# Side-chain replacements in a minibinder against a Bacteroidota acyltransferase

A lone arginine stood out in the binding site of this Bacteroidota acyltransferase, as the only charged side chain on a largely helical surface rich in phenylalanine, leucine and isoleucine. Variants of a 77-residue, three-helix minibinder were ranked against this surface. All structures were modelled, so every effect on binding is a prediction rather than a measurement.

Target sequence: MRQFLLFLYYFIFKNLPSSYFPLGYIFNFLRVGILKRIIIIGQNNYIQSGFRFGMKDVLTIGNNCQINENVYIQSAIIGNHVLIAQNVAILAVTHVFDSTYMPIIKQGSTKANPVVIDDDVWIGRNSVIMPGIKLGKGSIIGAGAIVTKNVPSYAIVGGIPAKIIRYRK

Starting binder sequence: SEEAMQIMLDALAELLEELKEFMKKSGGKPDELKELRKLVRELKRRLLGSMSGEFPKEAAQQFIKQFEEVIDEVENN

Predicted starting complex, target first:
């Protein structure tokens, strides 16, 4: 059952136009509707075209979120009022590389370590969130940032690797 | 399996019933219904044509039929 719903999502519903196109409210309704049968997702969400996710790992999305075009979320626990801009990657798995006596490709992968995103977080376009990171309430991730450490509540971070620029008031 | 297919078909039927009620409340204007019929024709072409063999044919036929029925019901008020 889940396998066929994933097929319909990936080959049909994922590719429907984003919500701001003509009839976009219907396309969003369909895309979110199929996703509700596959993942845990709350109410009043906008999931734009091209959203991809880790099919075997935990993904929960709260209420009043917007996930823009071509976002990839491998595994995450997402609160409410979260804005995720285009082409953001939220990672949860990496390759094992502990041994130097065998190729990395032969060492396998870690278990999923989901990202935790609290309420009122804004993740800027083209940023990358590394496995297991926690984004505190009200934080902002600057466009193009690579986040390698937890982000405190209300912090604005940017850069590669991301550093705290300042706090919201 | 036959059971897994039926569970999927029930979930899709529920989604389509939700869509029907949503569109009745939203008004389902003639232009919107026309574009939705175009979408259904494309879905039919892909699921029964270019993607045949990758998705259960009987499930695709039932899903498409139900989708067409929703559009017809919204159009007829």
């Amino acid at each position: 059952m889940r396998q066929f719903l994933l097929f319909l999502y990936y080959f049909i519903f994922k590719n429907l136009p984003s919500s701001y196109f003509p009839l976009g409210y219907i396309f969003n309704f369909l895309r979110v509707g199929i996703l509700k049968r596959i993942i845990i997702i709350g109410q009043n969400n906008y999931i734009q075209s091209g959203f991809r996710f880790g099919m075997k790992d935990v993904l929960t999305i709260g209420n009043n979120c917007q996930i823009n075009e071509n976002v990839y979320i491998q595994s995450a626990i997402i609160g409410n009022h979260v804005l995720i801009a285009q082409n953001v990657a939220i990672l949860a798995v990496t390759h094992v590389f502990d041994s130097t006596y065998m190729p990395i490709i032969k060492q396998g992968s870690t278990k999923a370590n989901p990202v935790v995103i609290d309420d009122d977080v804004w993740i800027g376009r083209n940023s990358v969130i590394m496995p297991g990171i926690k984004l505190g309430k009200g934080s902002i991730i600057g466009a193009g940032a690579i986040v390698t450490k937890n982000v405190p509540s209300y912090a604005i971070v940017g850069g590669i690797p991301a550093k705290i620029i300042r706090y919201r008031k | 399996s036959e059971e897994a297919m039926q569970i999927m078909l029930d979930a899709l039927a529920e989604l389509l019933e939700e869509l029907k009620e949503f569109m009745k409340k939203s008004g389902g204007k003639p232009d919107e219904l026309k574009e939705l019929r175009k979408l259904v024709r494309e879905l039919k072409r892909r699921l029964l044509g270019s993607m045949s063999g990758e998705f259960p044919k009987e499930a695709a036929q039932q899903f498409i039929k139900q989708f067409e029925e929703v559009i017809d019901e919204v159009e007829n008020n």

Each step made one or more replacements in the reference, meaning the best design up to that point, and was compared with it. Replacements always refer to the binder, and target residues are identified as such.

## 1. Ala11Ile

For predicted binding to the target, Ala11Ile was harmful. In helix 1, the backbone of Ala11 had formed a hydrogen bond with target Arg37. The variant could not be placed reliably on the target, so its contacts offered no explanation. The starting design remained the reference.

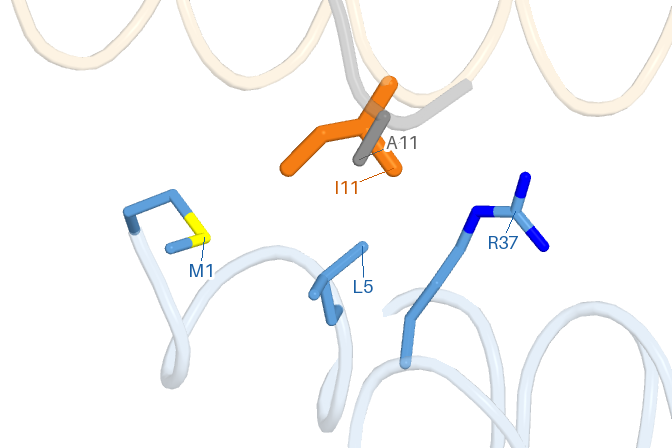
Ala11Ile is shown near target Met1, Leu5 and Arg37, with the old side chain gray, the new one orange and target residues blue. In every panel, a dashed line is a polar contact in that particular model; the discussion ignores those that don't recur across predictions.

## 2. Leu39Gln

Following Leu39Gln, the target was predicted to be bound far better than by the reference. In helix 2, Leu39 had rested against target Leu16 and Phe27, whereas glutamine kept only Phe27, and the binder shifted. Binder Ala4 and Ile7 gained target Phe4, and Met8 exchanged target Met1 for Leu8. Binder Ala11 lost its hydrogen bond, and Leu12 left target Leu5. The benefit probably came from this reseating more than from any interaction of the amide. Leu39Gln was carried forward.

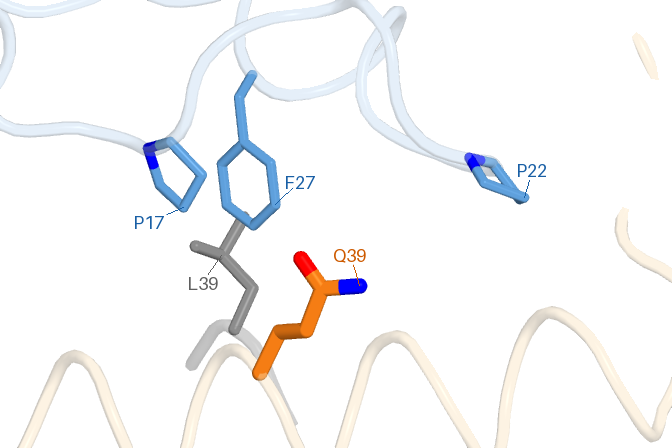
Leu39Gln is shown with target Pro17, Pro22 and Phe27, with the old binder laid onto the new pose.

## 3. Leu36Pro and Phe55Tyr

According to the structural model, Leu36Pro with Phe55Tyr greatly decreased binding. Leu36 in helix 2 had covered target Ile26 and Phe27, and Phe55 in helix 3 had met target Phe7. No dependable arrangement emerged for the variant, which was dropped. Proline lacks the backbone hydrogen that a helix needs and was the likelier cause, although neither replacement was tested alone.

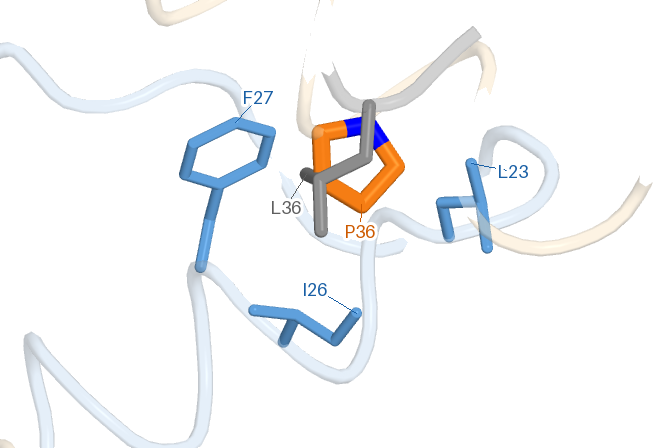
Leu36Pro is shown with target Leu23, Ile26 and Phe27, with the variant laid onto the earlier pose.

## 4. Met23Glu

By the model's reckoning, the Met23Glu variant was a far weaker binder than the reference. Met23, late in helix 1, had lain against target Ile26, and with glutamate the binder's position became uncertain. A carboxylate is costly to remove from water, which may have made it a poor neighbour for isoleucine. Methionine was retained.

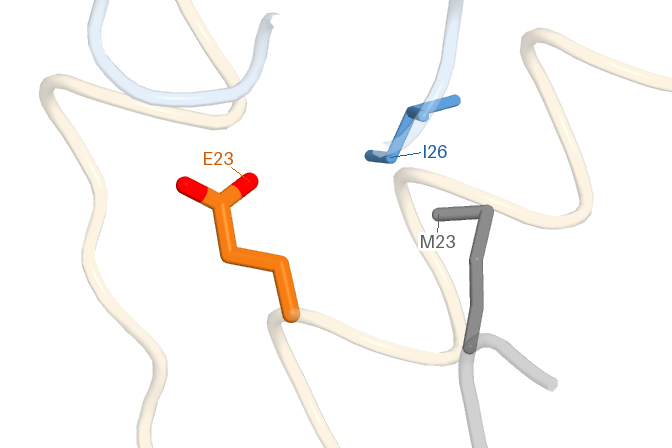
Met23Glu is shown beside target Ile26, with the variant superimposed on the earlier pose.

## 5. Ala11Ile and Ser26Lys

With Ala11Ile and Ser26Lys, the computed outcome was a binder likely tighter than the reference. Ala11 had only grazed target Leu5 and Leu8, while isoleucine settled against both and reached Met1. Further along helix 1, lysine turned a marginal contact with target Tyr25 into a full one. Binder Leu15, Leu33 and Gln39 gained target Arg37, Leu23 and Phe21, respectively, although Leu15 lost target Leu30 and Leu36 lost target Ile26.

Ala11Ile had been unfavourable in step 1. The shift in step 2 may have made room for it, or Ser26Lys may have supplied the gain. Both entered the reference.

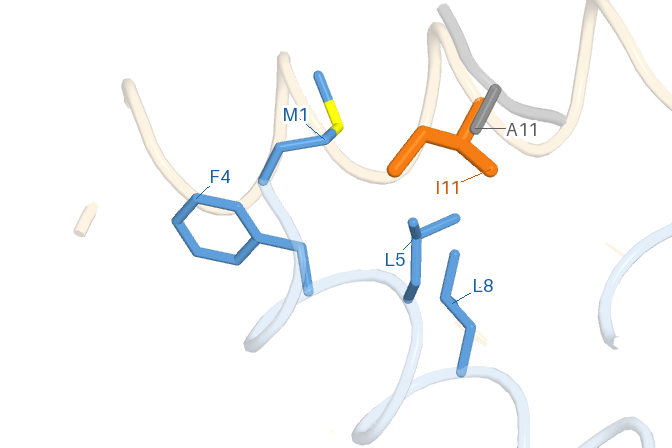
Ala11Ile is shown among target Met1, Phe4, Leu5 and Leu8.

## 6. Leu15Glu and Phe55Ile

With Leu15Glu and Phe55Ile, the modelled grip on the target neither tightened nor loosened appreciably. Leu15 in helix 1 had contacted target Phe13, Gly33, Ile34 and Arg37. Glutamate kept Phe13 and Ile34 and formed a salt bridge with Arg37, while binder position 55 lost target Phe7. The new charge pairing may have offset the lost nonpolar contact. Neither replacement was kept.

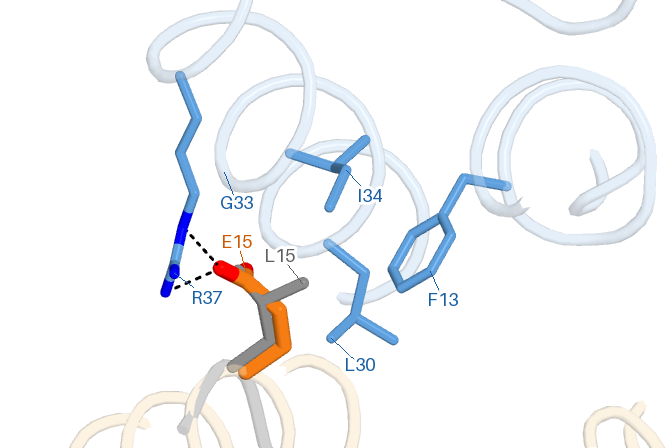
Leu15Glu is shown with target Phe13, Leu30, Gly33, Ile34 and Arg37.

## 7. Phe22Asp and Gln39Ala

For predicted binding, Phe22Asp with Gln39Ala was essentially inconsequential. In helix 1, Phe22 had touched target Tyr25 and Phe29, and aspartate retained only Phe29. Alanine at position 39 met target Phe21 and Phe27 as glutamine had, suggesting that the amide was dispensable. Binder Ala60 lost target Ile12. The reference stood.

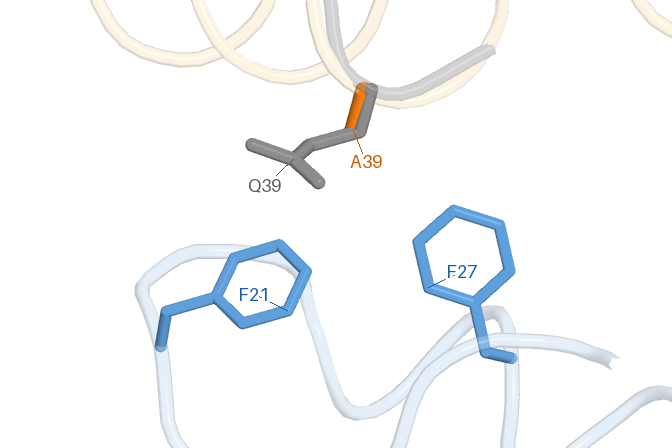
Gln39Ala is shown beside target Phe21 and Phe27.

## 8. Leu12Val, Gly28Leu, Glu32Asn and Phe55Leu

Following Leu12Val, Gly28Leu, Glu32Asn and Phe55Leu, the target was expected to be bound better than by the reference. In helix 1, Val12 kept target Leu8 but gave up Phe13. In the following loop, Leu28 brushed target Leu23, Tyr25 and Ile26, where glycine had made no lasting contact. Asn32 in helix 2 kept target Leu23 but not Pro22, and Leu55 preserved the contact with target Phe7.

Elsewhere, binder Leu16, Glu35 and Leu36 gained target Leu30, Leu23 and Ile26, respectively, while Leu33 and Leu36 left target Leu23 and Gln39 left target Phe21. No single replacement could be credited, and all four were carried forward.

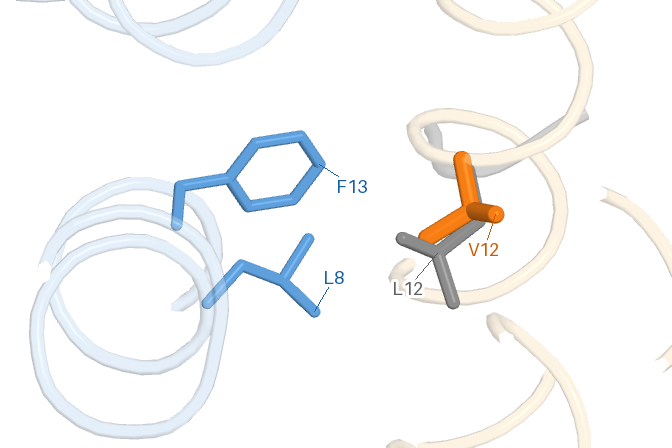
Leu12Val is shown with target Leu8 and Phe13.

## 9. Phe22Tyr and Leu55Lys

According to the structural model, Phe22Tyr with Leu55Lys left binding about the same. Tyrosine preserved the ring's contacts with target Tyr25 and Phe29, whereas lysine only skimmed target Phe7, against which leucine had rested. Close contact at position 55 therefore seemed to matter little. The reference was unchanged.

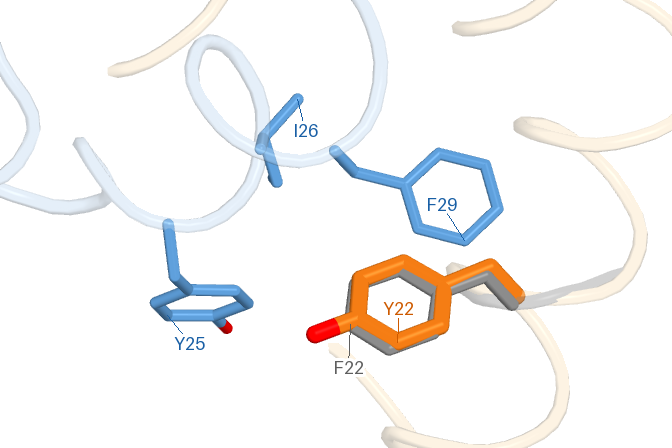
Phe22Tyr is shown with target Tyr25, Ile26 and Phe29.

## 10. Met8Trp and Met23Arg

By the model's reckoning, the variant carrying Met8Trp and Met23Arg was a much weaker binder than the reference. Met8 in helix 1 had nestled among target Phe4, Phe7 and Leu8, and Met23 had lightly touched target Ile26. The variant had no trustworthy placement and was set aside. Crowding by tryptophan, a charge near target Ile26, or both could have been responsible.

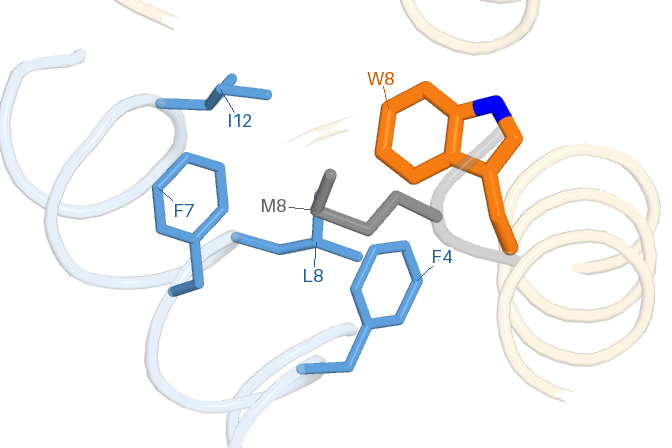
Met8Trp is shown among target Phe4, Phe7, Leu8 and Ile12.

## 11. Phe22Met

For Phe22Met, the computed outcome was a binder likely on par with the reference. Methionine maintained the contacts with target Tyr25 and Phe29 and added Ile26. A flexible nonpolar chain could apparently stand in for the ring, but it brought no clear advantage and was not adopted.

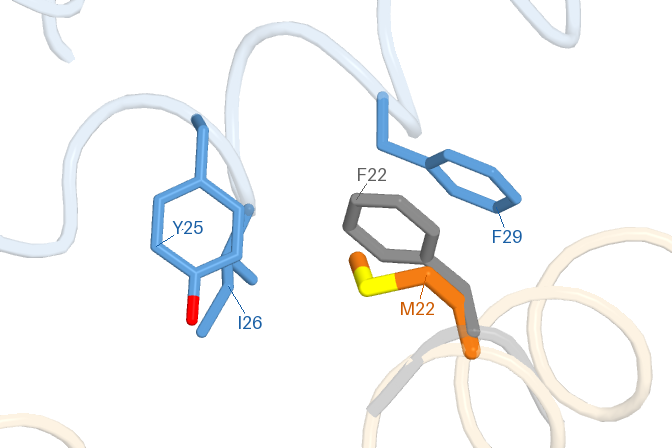
Phe22Met is shown beside target Tyr25, Ile26 and Phe29.

## 12. Met8His and Glu35Gln

With Met8His and Glu35Gln, the predicted grip on the target loosened. Histidine held target Leu8 but lost Phe4 and Phe7, while Gln35 in helix 2 met target Leu23 as glutamate had. Binder Ile11, Leu16 and Leu55 lost target Met1, Leu30 and Phe7, respectively, though Ala59 gained target Phe7. The contacts pointed to polar histidine in a nonpolar patch, without excluding a role for Glu35Gln. Both were discarded.

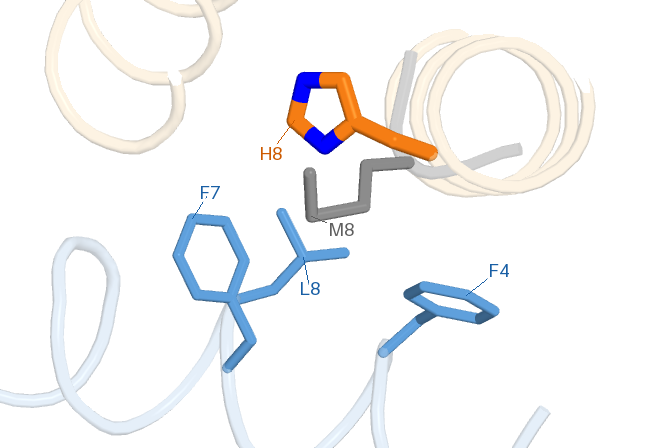
Met8His is shown with target Phe4, Phe7 and Leu8.

## 13. Ala4Ile and Ala59Leu

For modelled binding, Ala4Ile with Ala59Leu was of little consequence. Early in helix 1, Ile4 touched target Phe4 as alanine had. In helix 3, Leu59 engaged target Phe7, Leu8 and Ile12, where alanine had scarcely reached Ile12. Losses elsewhere may have cancelled this gain, since binder Ile7, Ala60 and Phe63 parted from target Met1, Ile12 and Leu30, respectively. The reference was retained.

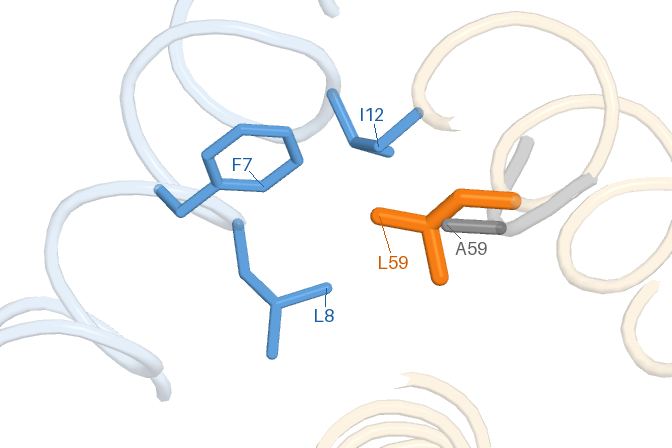
Ala59Leu is shown with target Phe7, Leu8 and Ile12.

## 14. Leu16Asp, Phe22Asn, Met23Arg and Lys26Arg

Following Leu16Asp, Phe22Asn, Met23Arg and Lys26Arg, the target was predicted to be bound far worse than by the reference. Along helix 1, Leu16 had met target Leu30, Phe22 target Tyr25 and Phe29, and Lys26 target Tyr25, while Met23 had grazed target Ile26. The variant could not be positioned with confidence and was rejected. Since position 22 had tolerated even aspartate, the new charges at 16 and 23 were plausible causes, although neither was isolated.

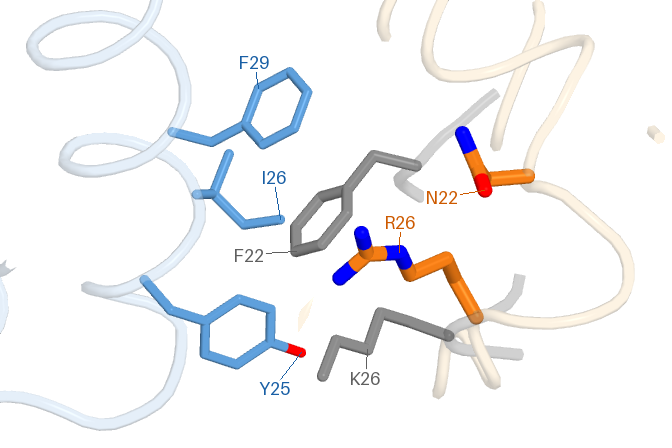
Phe22Asn and Lys26Arg are shown with target Tyr25, Ile26 and Phe29, with the variant laid onto the earlier pose.

## 15. Phe63Asp

According to the structural model, Phe63Asp sharply decreased binding. From helix 3, the ring had spanned target Ile12, Phe13, Leu16 and Leu30, whereas aspartate made no persistent contact. Binder Leu16 also lost target Leu30, although Val12 gained target Phe13. A short, charged side chain presumably could not cover this hydrophobic patch. Phenylalanine was retained.

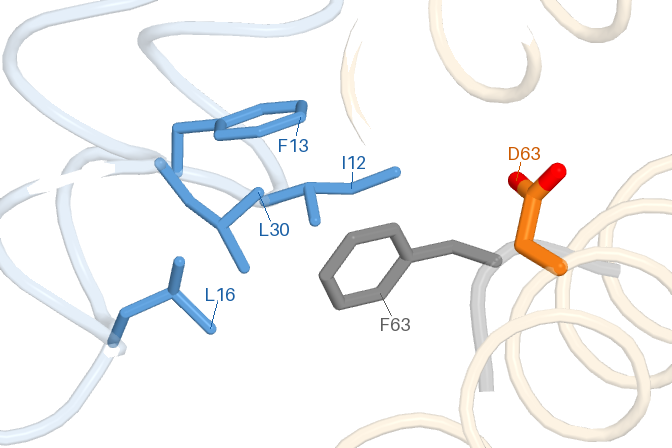
Phe63Asp is shown among target Ile12, Phe13, Leu16 and Leu30.

## 16. Gln39Ala and Ala59Val

By the model's reckoning, the variant carrying Gln39Ala and Ala59Val was about as good a binder as the reference. Ala39 still met target Phe27, and Val59 firmed up a faint contact with target Ile12. Binder Ala60 lost that same residue and Glu35 lost target Leu23, suggesting that contact had merely been redistributed. Neither replacement was adopted.

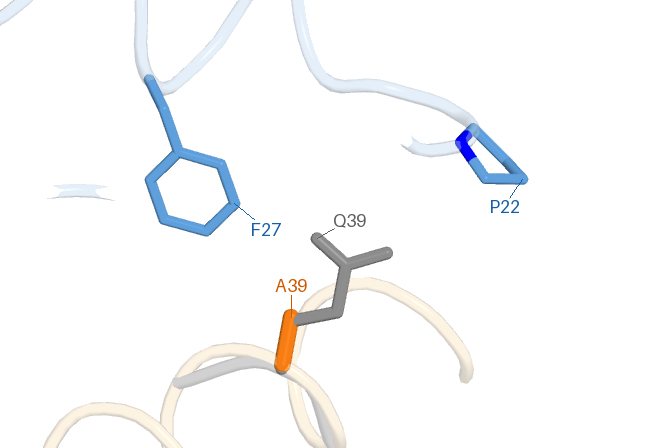
Gln39Ala is shown with target Pro22 and Phe27.

## 17. Leu55Pro and Ala60Phe

With Leu55Pro and Ala60Phe, the computed grip was neither noticeably tighter nor looser. Proline kept only a glancing contact with target Phe7, Phe60 met target Ile12 as alanine had, and the binder's loop residue Met51 lost target Phe11. Position 55 lay near the start of helix 3, where proline is generally easier to accommodate, which may explain the tolerance. The reference stood.

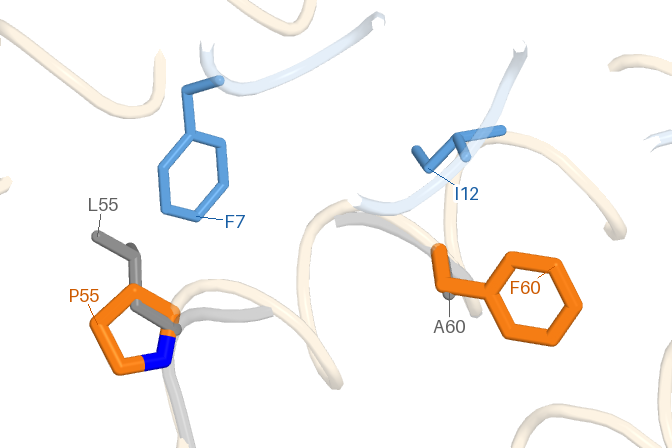
Ala60Phe and Leu55Pro are shown with target Phe7 and Ile12.

## The best design and what the predictions favoured

The best design was that of step 8, which combined Ala11Ile, Leu12Val, Ser26Lys, Gly28Leu, Glu32Asn, Leu39Gln and Phe55Leu. It ranked far above the start in predicted binding, and its interface was modelled with confidence.

Final binder sequence: SEEAMQIMLDIVAELLEELKEFMKKKGLKPDNLKELRKQVRELKRRLLGSMSGELPKEAAQQFIKQFEEVIDEVENN

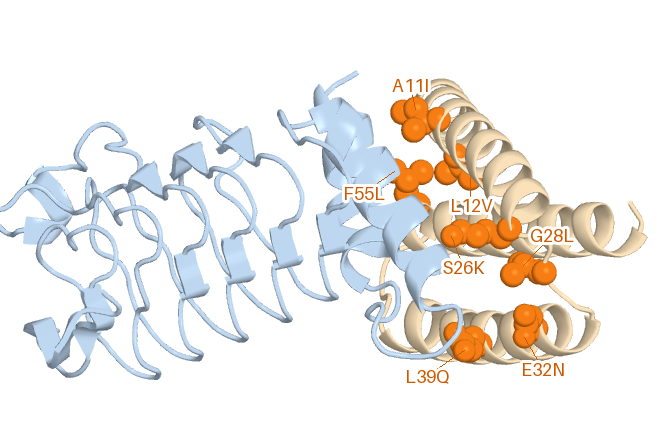
The final complex is shown with the target pale blue, the binder pale orange and side chains that differ from the start as orange spheres.

The predictions favoured a broad nonpolar face, with acidic partners for the lone arginine. In helix 1, Ile7, Met8 and Ile11 covered the target's N-terminal segment, Leu15 and Leu19 lay along the target helix bearing Phe29 and Ile34, and Glu14 and Glu18 formed salt bridges with target Arg37. Leu36 and Leu43 in helix 2 and Phe63 and Phe67 in helix 3 extended the face. Several of these, including both glutamates, were never varied, so their roles rested on contacts alone.

The clearest preferences were for phenylalanine over aspartate at position 63 and methionine over glutamate at 23, suggesting a need for sizeable nonpolar side chains. Combined replacements also pointed to flexible methionine at 8. Position 39 did far better with glutamine than leucine, and alanine appeared to serve about as well as glutamine. Isoleucine at 11 was favoured only after the binder had shifted, and in company with Lys26. Positions 22 and 55 accepted varied chemistry, while extra bulk at 4, 59 and 60 brought no net gain.

The predictions thus argued against proline within helix 2 and against charge at 23 or 63, and less certainly against charge at 16 or rings at 8. They favoured keeping the main contact face hydrophobic, with acidic groups placed where they could pair with target Arg37.